The target was a bacterial DUF3168 domain-containing protein.

Target sequence: MSPQQELFSQFRVALEKAFPDRVYDGDLPPEDTPYPFIYIGNTQDSASYQVKGGFFGRVNITIHAWTNNIRARGDFSSLLFGIRRIAQSIDASPSYGWCMSGGDEDILPDDTTSEPLMHGLVNCEYKYWRK

Starting nanobody, numbered sequentially along the chain: QVQLVESGGGLVQPGGSLRLSCAASGSIDDDYAVGWYRQAPGEQRESVASMLIGIFIIYADSVKGRFTISRDNAKNTVALQMNSLKPEDTAVYYCHAYDIARNNGEDYWGQGTQVTVSS

All structures and outcomes described here were computed, not measured.

The first variant put aspartate in place of the nanobody's Leu52, in CDR2, and glutamine in place of Tyr98, in CDR3. Taken together, the swaps were predicted to disfavor binding strongly. Leu52 had rested on target Phe19, and Tyr98 on the helical target residues Ala14, Lys17 and Ala18. The variant could not be placed reliably, so its contacts were unknown, but polar side chains probably suited these largely nonpolar patches poorly. The starting design remained the parent.

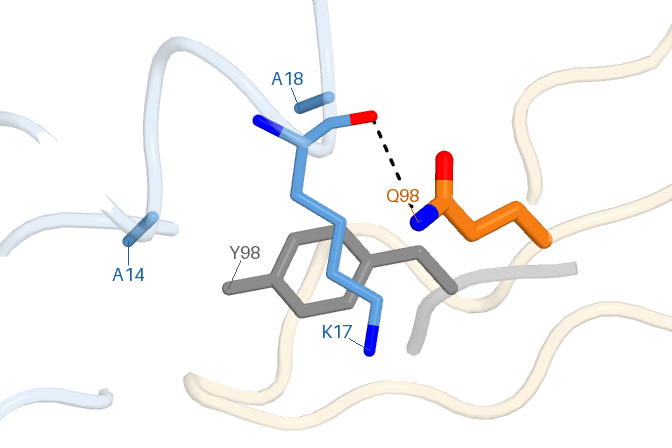
Glutamine in place of Tyr98 near target Ala14, Lys17 and Ala18, with the old side chain gray, the new one orange and the target blue. In every panel, a dashed line is a polar contact in that particular model; the text goes by what most predictions agree on, which may be fewer bonds.

The second variant had glutamine in place of Ile55 in CDR2 and aspartate in place of Asn104 in CDR3. Predicted binding under these swaps was roughly preserved. Ile55 had only grazed target Asp75 and Ser78, whereas glutamine hydrogen-bonded to that serine. Asp104 lost a backbone hydrogen bond to target Ser89. Gain and loss may have cancelled, and neither swap was kept.

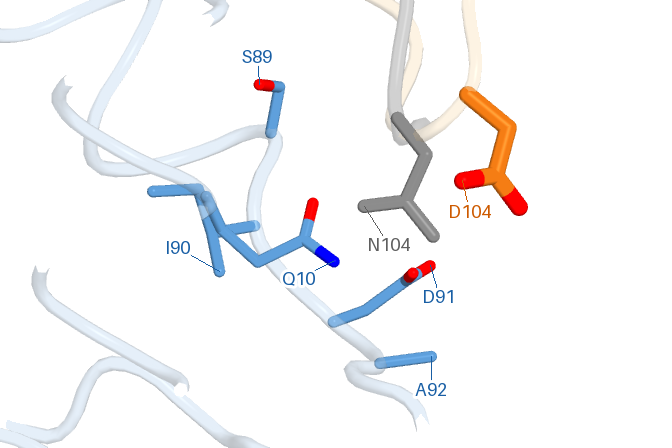
Aspartate in place of Asn104, with target Gln10 and Ser89 through Ala92.

Next came glutamate in place of Asp31 in CDR1, with isoleucine in place of Tyr98 and tyrosine in place of Ile100 in CDR3. According to the model, this set likely diminished binding greatly. Glu31 preserved the salt bridge to target Arg85. Ile98, however, reached only Lys17 on the target helix, and Tyr100 lay against target Ile86 and Ser89 instead of Arg85 and Ile86. Binder Ala33 and Ser50 also lost their packing. Shrinking one side chain while enlarging another may have unseated the loop, and the parent stayed.

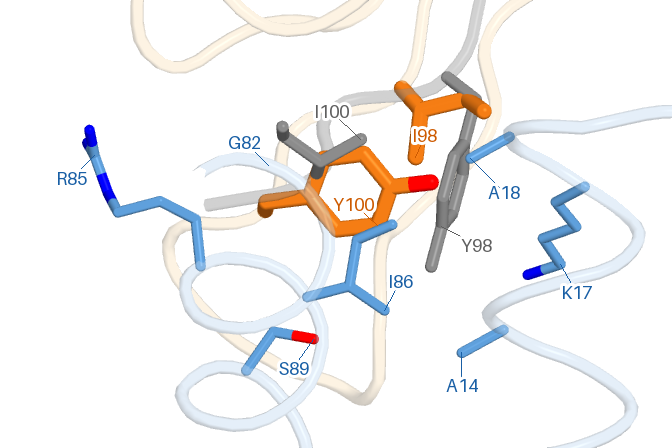
Tyrosine in place of Ile100 and isoleucine in place of Tyr98, near target Lys17, Arg85 and Ile86.

The fourth variant carried threonine in place of Ile55 and glycine in place of CDR3's Ala101. As a pair, they appeared to favor binding in the model. Both positions barely met the target before or after, so their own contacts explained little. Elsewhere, binder Ile58 gained packing on target Pro36 and binder Asn103 on target Ile90, perhaps because the loops settled differently. This variant became the parent.

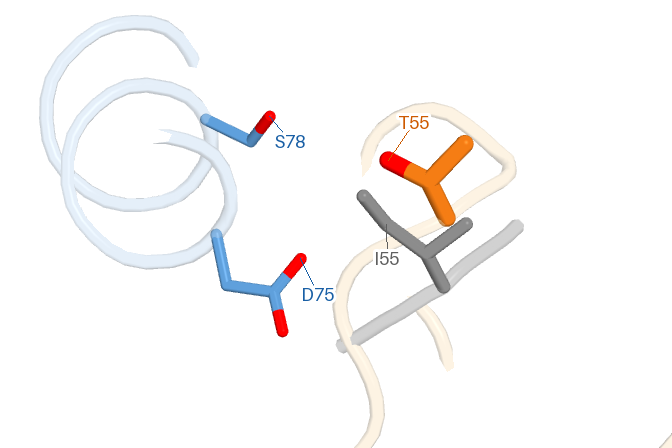
Threonine in place of Ile55, beside target Asp75 and Ser78.

With leucine in place of CDR2's Ile58 and alanine back in place of Gly101, computed binding was about unchanged. Leucine kept the contacts with target Arg22 and Pro36 and added Phe19, while position 101 stayed at the margin. The site seemed to accept either of two similar hydrophobic side chains, and the parent was retained.

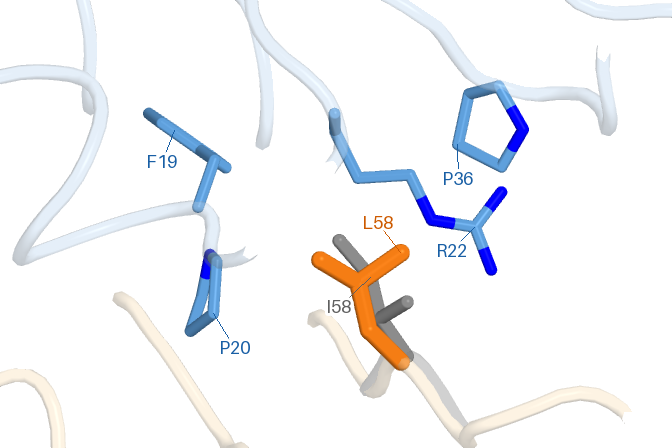
Leucine in place of Ile58, among target Phe19, Pro20, Arg22 and Pro36.

The sixth variant put isoleucine in place of Thr55, tyrosine in place of Phe56 and histidine in place of Tyr98. The model indicated that these likely diminished binding. Ile55 now packed against target Ser78, Phe81 and Arg85, and Tyr56 kept phenylalanine's partners, but binder Ile53 lost target Phe81 and Gly82. The smaller, more polar His98 gave up target Ala14 and Ala18. These losses plausibly outweighed the gains, and the variant was dropped.

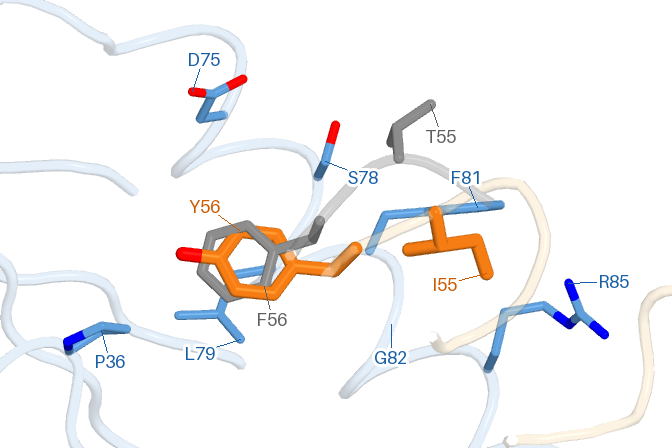
Tyrosine in place of Phe56 and isoleucine in place of Thr55, near target Pro36, Ser78, Leu79 and Phe81.

Tyrosine in place of Ile53 and glutamine in place of Tyr59, both in CDR2, came with tryptophan in place of Tyr98. Taken together, they appeared to disfavor modelled binding. Tyr53 added a contact with target Ser78, but Gln59 lost a backbone hydrogen bond to target Arg22. Trp98 reached target Ile86 at the expense of Ala18, suggesting that a larger ring was no simple substitute for tyrosine. None was carried forward.

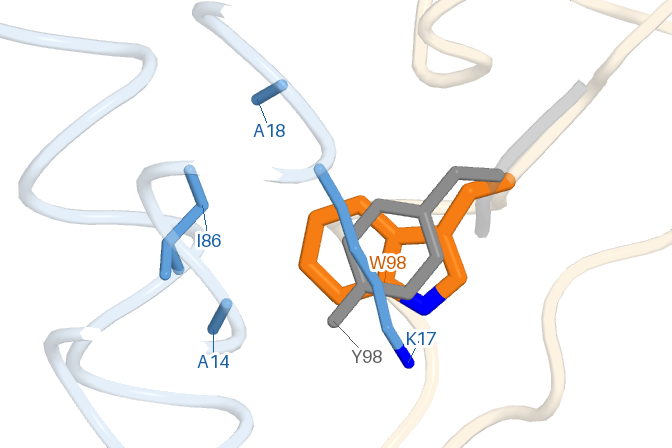
Tryptophan in place of Tyr98, with target Ala14, Lys17, Ala18 and Ile86.

The eighth variant had leucine in place of both Ile53 and Phe56, and alanine in place of Gly101. Predicted binding under these swaps was improved. Position 53 shifted along the target helix from Phe81 and Gly82 to Ser78, while Leu56 kept target Asp75 and Leu79 but released Pro36. Ala101 remained peripheral. Binder Ser47 gained a backbone hydrogen bond to target Asp21, so the leucines may have let the framework seat better, although no swap was isolated. All three joined Thr55 in the new parent.

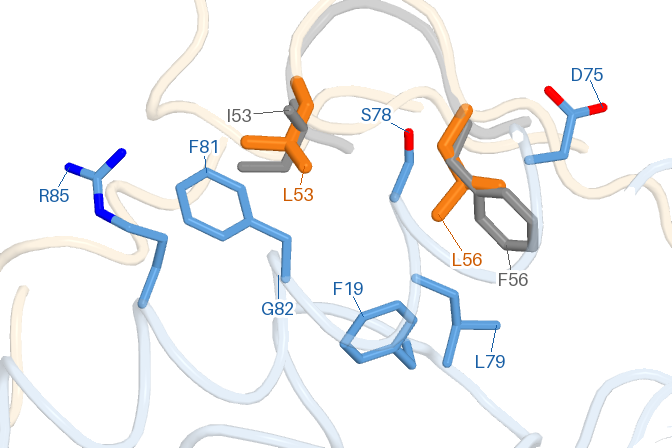
Leucines in place of Phe56 and Ile53, near target Asp75, Ser78, Leu79 and Phe81.

The ninth variant put phenylalanine in place of Leu52, valine in place of Ile100 and proline in place of CDR3's Glu106. By the model's account, these likely weakened binding. Phe52 touched target Ala18 and Gly82 as well as Phe19, but binder Leu53 and Tyr98 each lost a contact, possibly through crowding. Valine, one carbon shorter than isoleucine, no longer reached target Arg85. Position 106 made no lasting contact in either form. The parent stood.

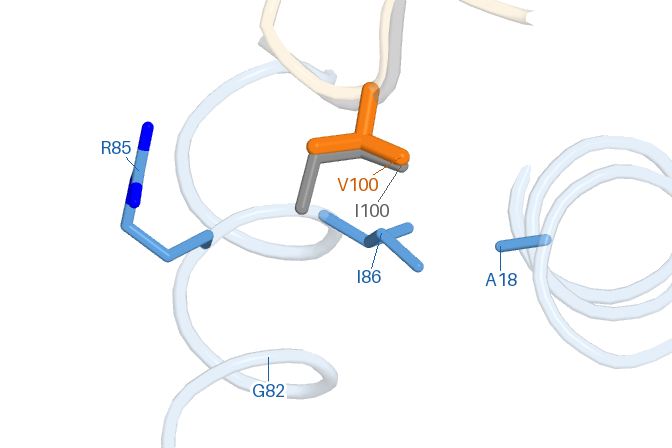
Valine in place of Ile100, with target Ala18, Gly82, Arg85 and Ile86.

Another variant combined phenylalanine in place of both Tyr32 and Leu52 with leucine in place of Ile58. As a group, they were predicted to disfavor binding. Position 32, in CDR1, had no stable contact either way. Phe52 spread across target Ala18, Phe19, Gly82 and Ile86, and Leu58 added target Phe19. Yet binder Ser47 lost its bond to target Asp21, and binder Leu53 again left target Ser78. The ring at 52 may have acted as a wedge, and the swaps were discarded.

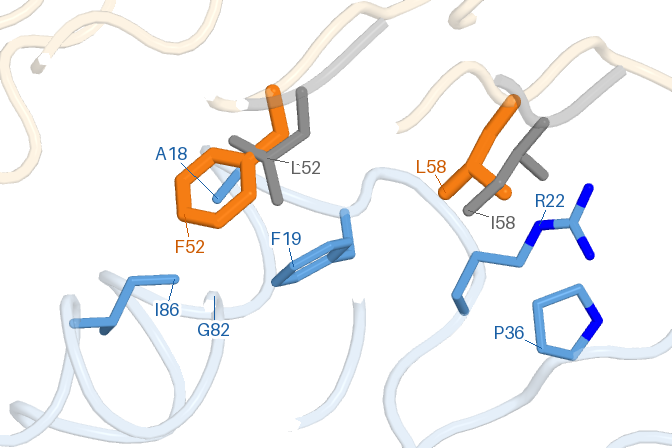
Phenylalanine in place of Leu52 and leucine in place of Ile58, near target Ala18, Phe19, Arg22 and Pro36.

With phenylalanine in place of Leu56, glycine in place of Asn103 and serine in place of Asn104, computed binding was impaired. Phe56 regained target Pro36. Asn103 had packed against target Ser89 and Ile90 and hydrogen-bonded to Asp91 and Ala92, whereas glycine made only a backbone hydrogen bond to Ser89. Position 104 switched its hydrogen bond from target Gln10 to the backbone of target Ala92. Glycine's flexibility and missing side chain, or the bulk at 56, could have been responsible. The parent was unchanged.

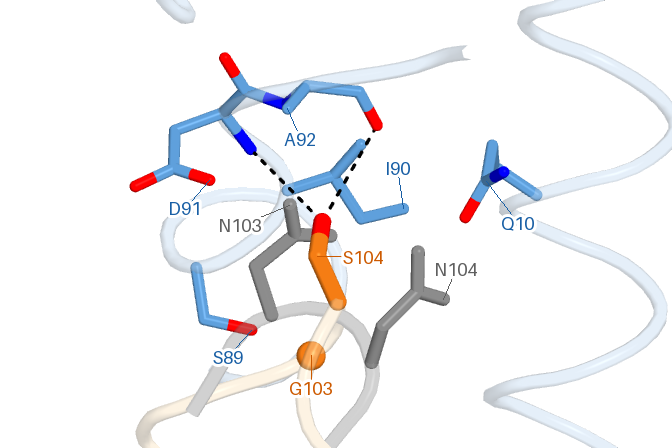
Glycine in place of Asn103 and serine in place of Asn104, with target Gln10 and Ser89 through Ala92.

The twelfth variant placed glutamine in place of Arg102, alanine in place of Asn103 and serine in place of Asn104, all in CDR3. From what the model showed, they likely enhanced binding. Gln102, like arginine, only brushed target Ser89. As in the preceding variant, binder residues 100 and 103 made backbone hydrogen bonds to target Ser89, and Ser104 bonded to the backbone of target Ala92. Unlike glycine, however, alanine also packed against target Ser89 and Ile90. Its methyl group may have allowed a close approach while preserving packing, though the two variants also differed at 56 and 102. This became the parent.

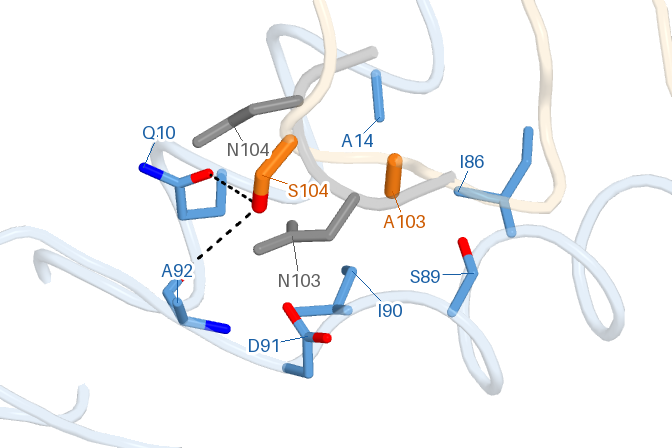
Alanine in place of Asn103 and serine in place of Asn104, near target Gln10, Ser89, Ile90 and Ala92.

Next were valine in place of Ile100, isoleucine in place of Gln102 and asparagine in place of Ala103. Together they appeared to disfavor binding in the model. Valine again lost target Arg85, and position 102 stayed marginal. Asn103 recovered its hydrogen bonds to target Asp91 and Ala92 but gave up the backbone bond to Ser89. Polar side chains must shed water to form such bonds, so the exchange may have been a poor one. The variant was set aside.

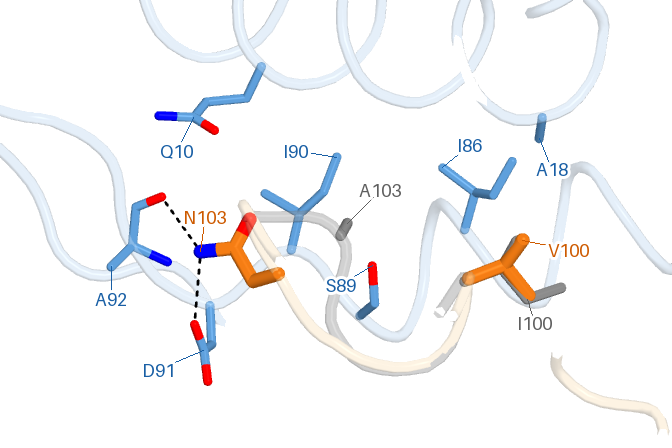
Asparagine in place of Ala103 and valine in place of Ile100, near target Ile86, Ser89 and Asp91.

With leucine in place of Ile58 and asparagine in place of Ala103, predicted binding was impaired. Leu58 added target Pro36, binder Leu56 lost target Ser78, and Asn103 made the same exchange of hydrogen bonds. Since leucine at 58 had been tolerated in the fifth variant, asparagine was the likelier cause. Neither was kept.

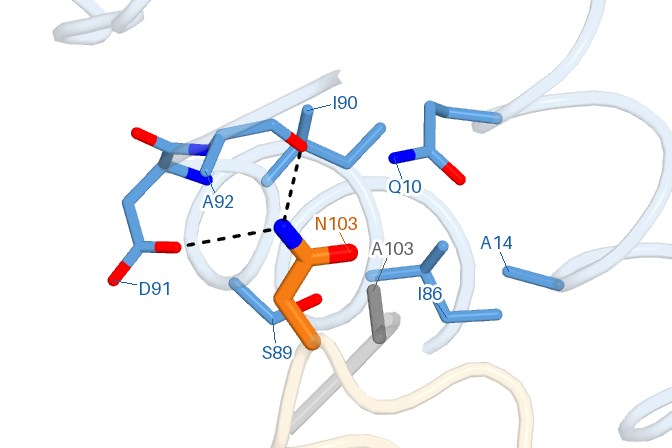
Asparagine in place of Ala103, beside target Ser89, Ile90, Asp91 and Ala92.

The fifteenth variant combined leucine in place of Ile58, valine in place of Ile100 and asparagine in place of Ala103. The model suggested that these likely diminished binding. Leu58 and Asn103 behaved as before, while Val100 held only target Ile86, losing Arg85 and the backbone bond to Ser89. With both backbone bonds to that serine gone, CDR3 was probably less well anchored. The parent remained.

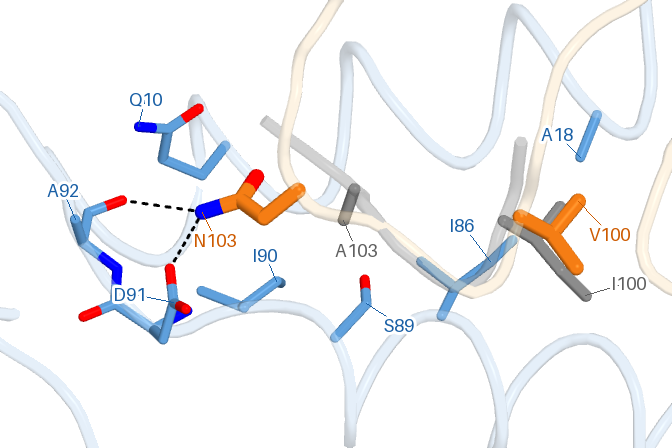
Asparagine in place of Ala103 and valine in place of Ile100, with target Ile86 and Ser89 through Ala92.

The sixteenth variant put serine in place of Leu53, glutamine in place of Leu56 and aspartate in place of Ile58. Taken as a set, these CDR2 swaps were predicted to disfavor binding. Ser53 lost target Phe81, and Gln56 left target Ser78 and Leu79, merely skimming Asp75. Asp58 formed a salt bridge with target Arg22, and framework Arg45 formed another with target Asp21. The new charge pairs apparently did not repay the lost hydrophobic packing, and the swaps were not adopted.

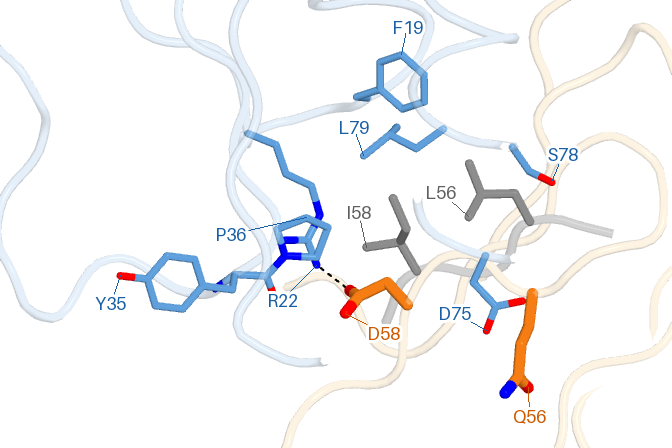
Glutamine in place of Leu56 and aspartate in place of Ile58, near target Arg22, Pro36, Asp75 and Leu79.

The best design overall was the twelfth variant, which differed from the start by Leu53, Thr55, Leu56, Gln102, Ala103 and Ser104. Its interface was modelled with confidence, and it was predicted to bind far better than the starting nanobody.

Final sequence: QVQLVESGGGLVQPGGSLRLSCAASGSIDDDYAVGWYRQAPGEQRESVASMLLGTLIIYADSVKGRFTISRDNAKNTVALQMNSLKPEDTAVYYCHAYDIAQASGEDYWGQGTQVTVSS

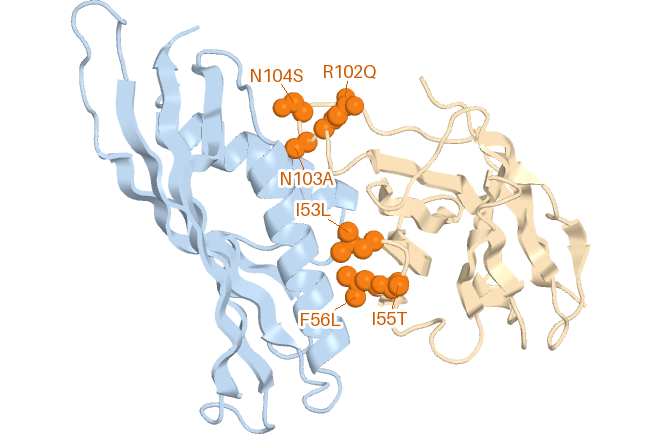
The final complex, with the target pale blue, the binder pale orange and side chains that differ from the start as orange spheres.

The predictions favored medium-sized aliphatic side chains in CDR2: Leu52 on target Phe19, Leu53 and Leu56 along the target helix from Ser78 to Phe81, and Ile58 against target Arg22. In CDR3 they favored Tyr98 across target Ala14, Lys17 and Ala18, Ile100 on target Arg85 and Ile86, and the small Ala103 and Ser104, with hydrogen bonds to target Ser89 and Ala92. Binder Asp31 supported this with a salt bridge to target Arg85, as did framework packing around target Pro20.

The predictions went against variants that replaced Tyr98, put phenylalanine or aspartate at 52, put valine or tyrosine at 100, had glycine or restored asparagine at 103, or made 53, 56 and 58 polar together. Because swaps always came in groups, these preferences were inferred from patterns. Added contacts were often not enough, and the model seemed to prefer side chains that fitted without displacing their neighbors.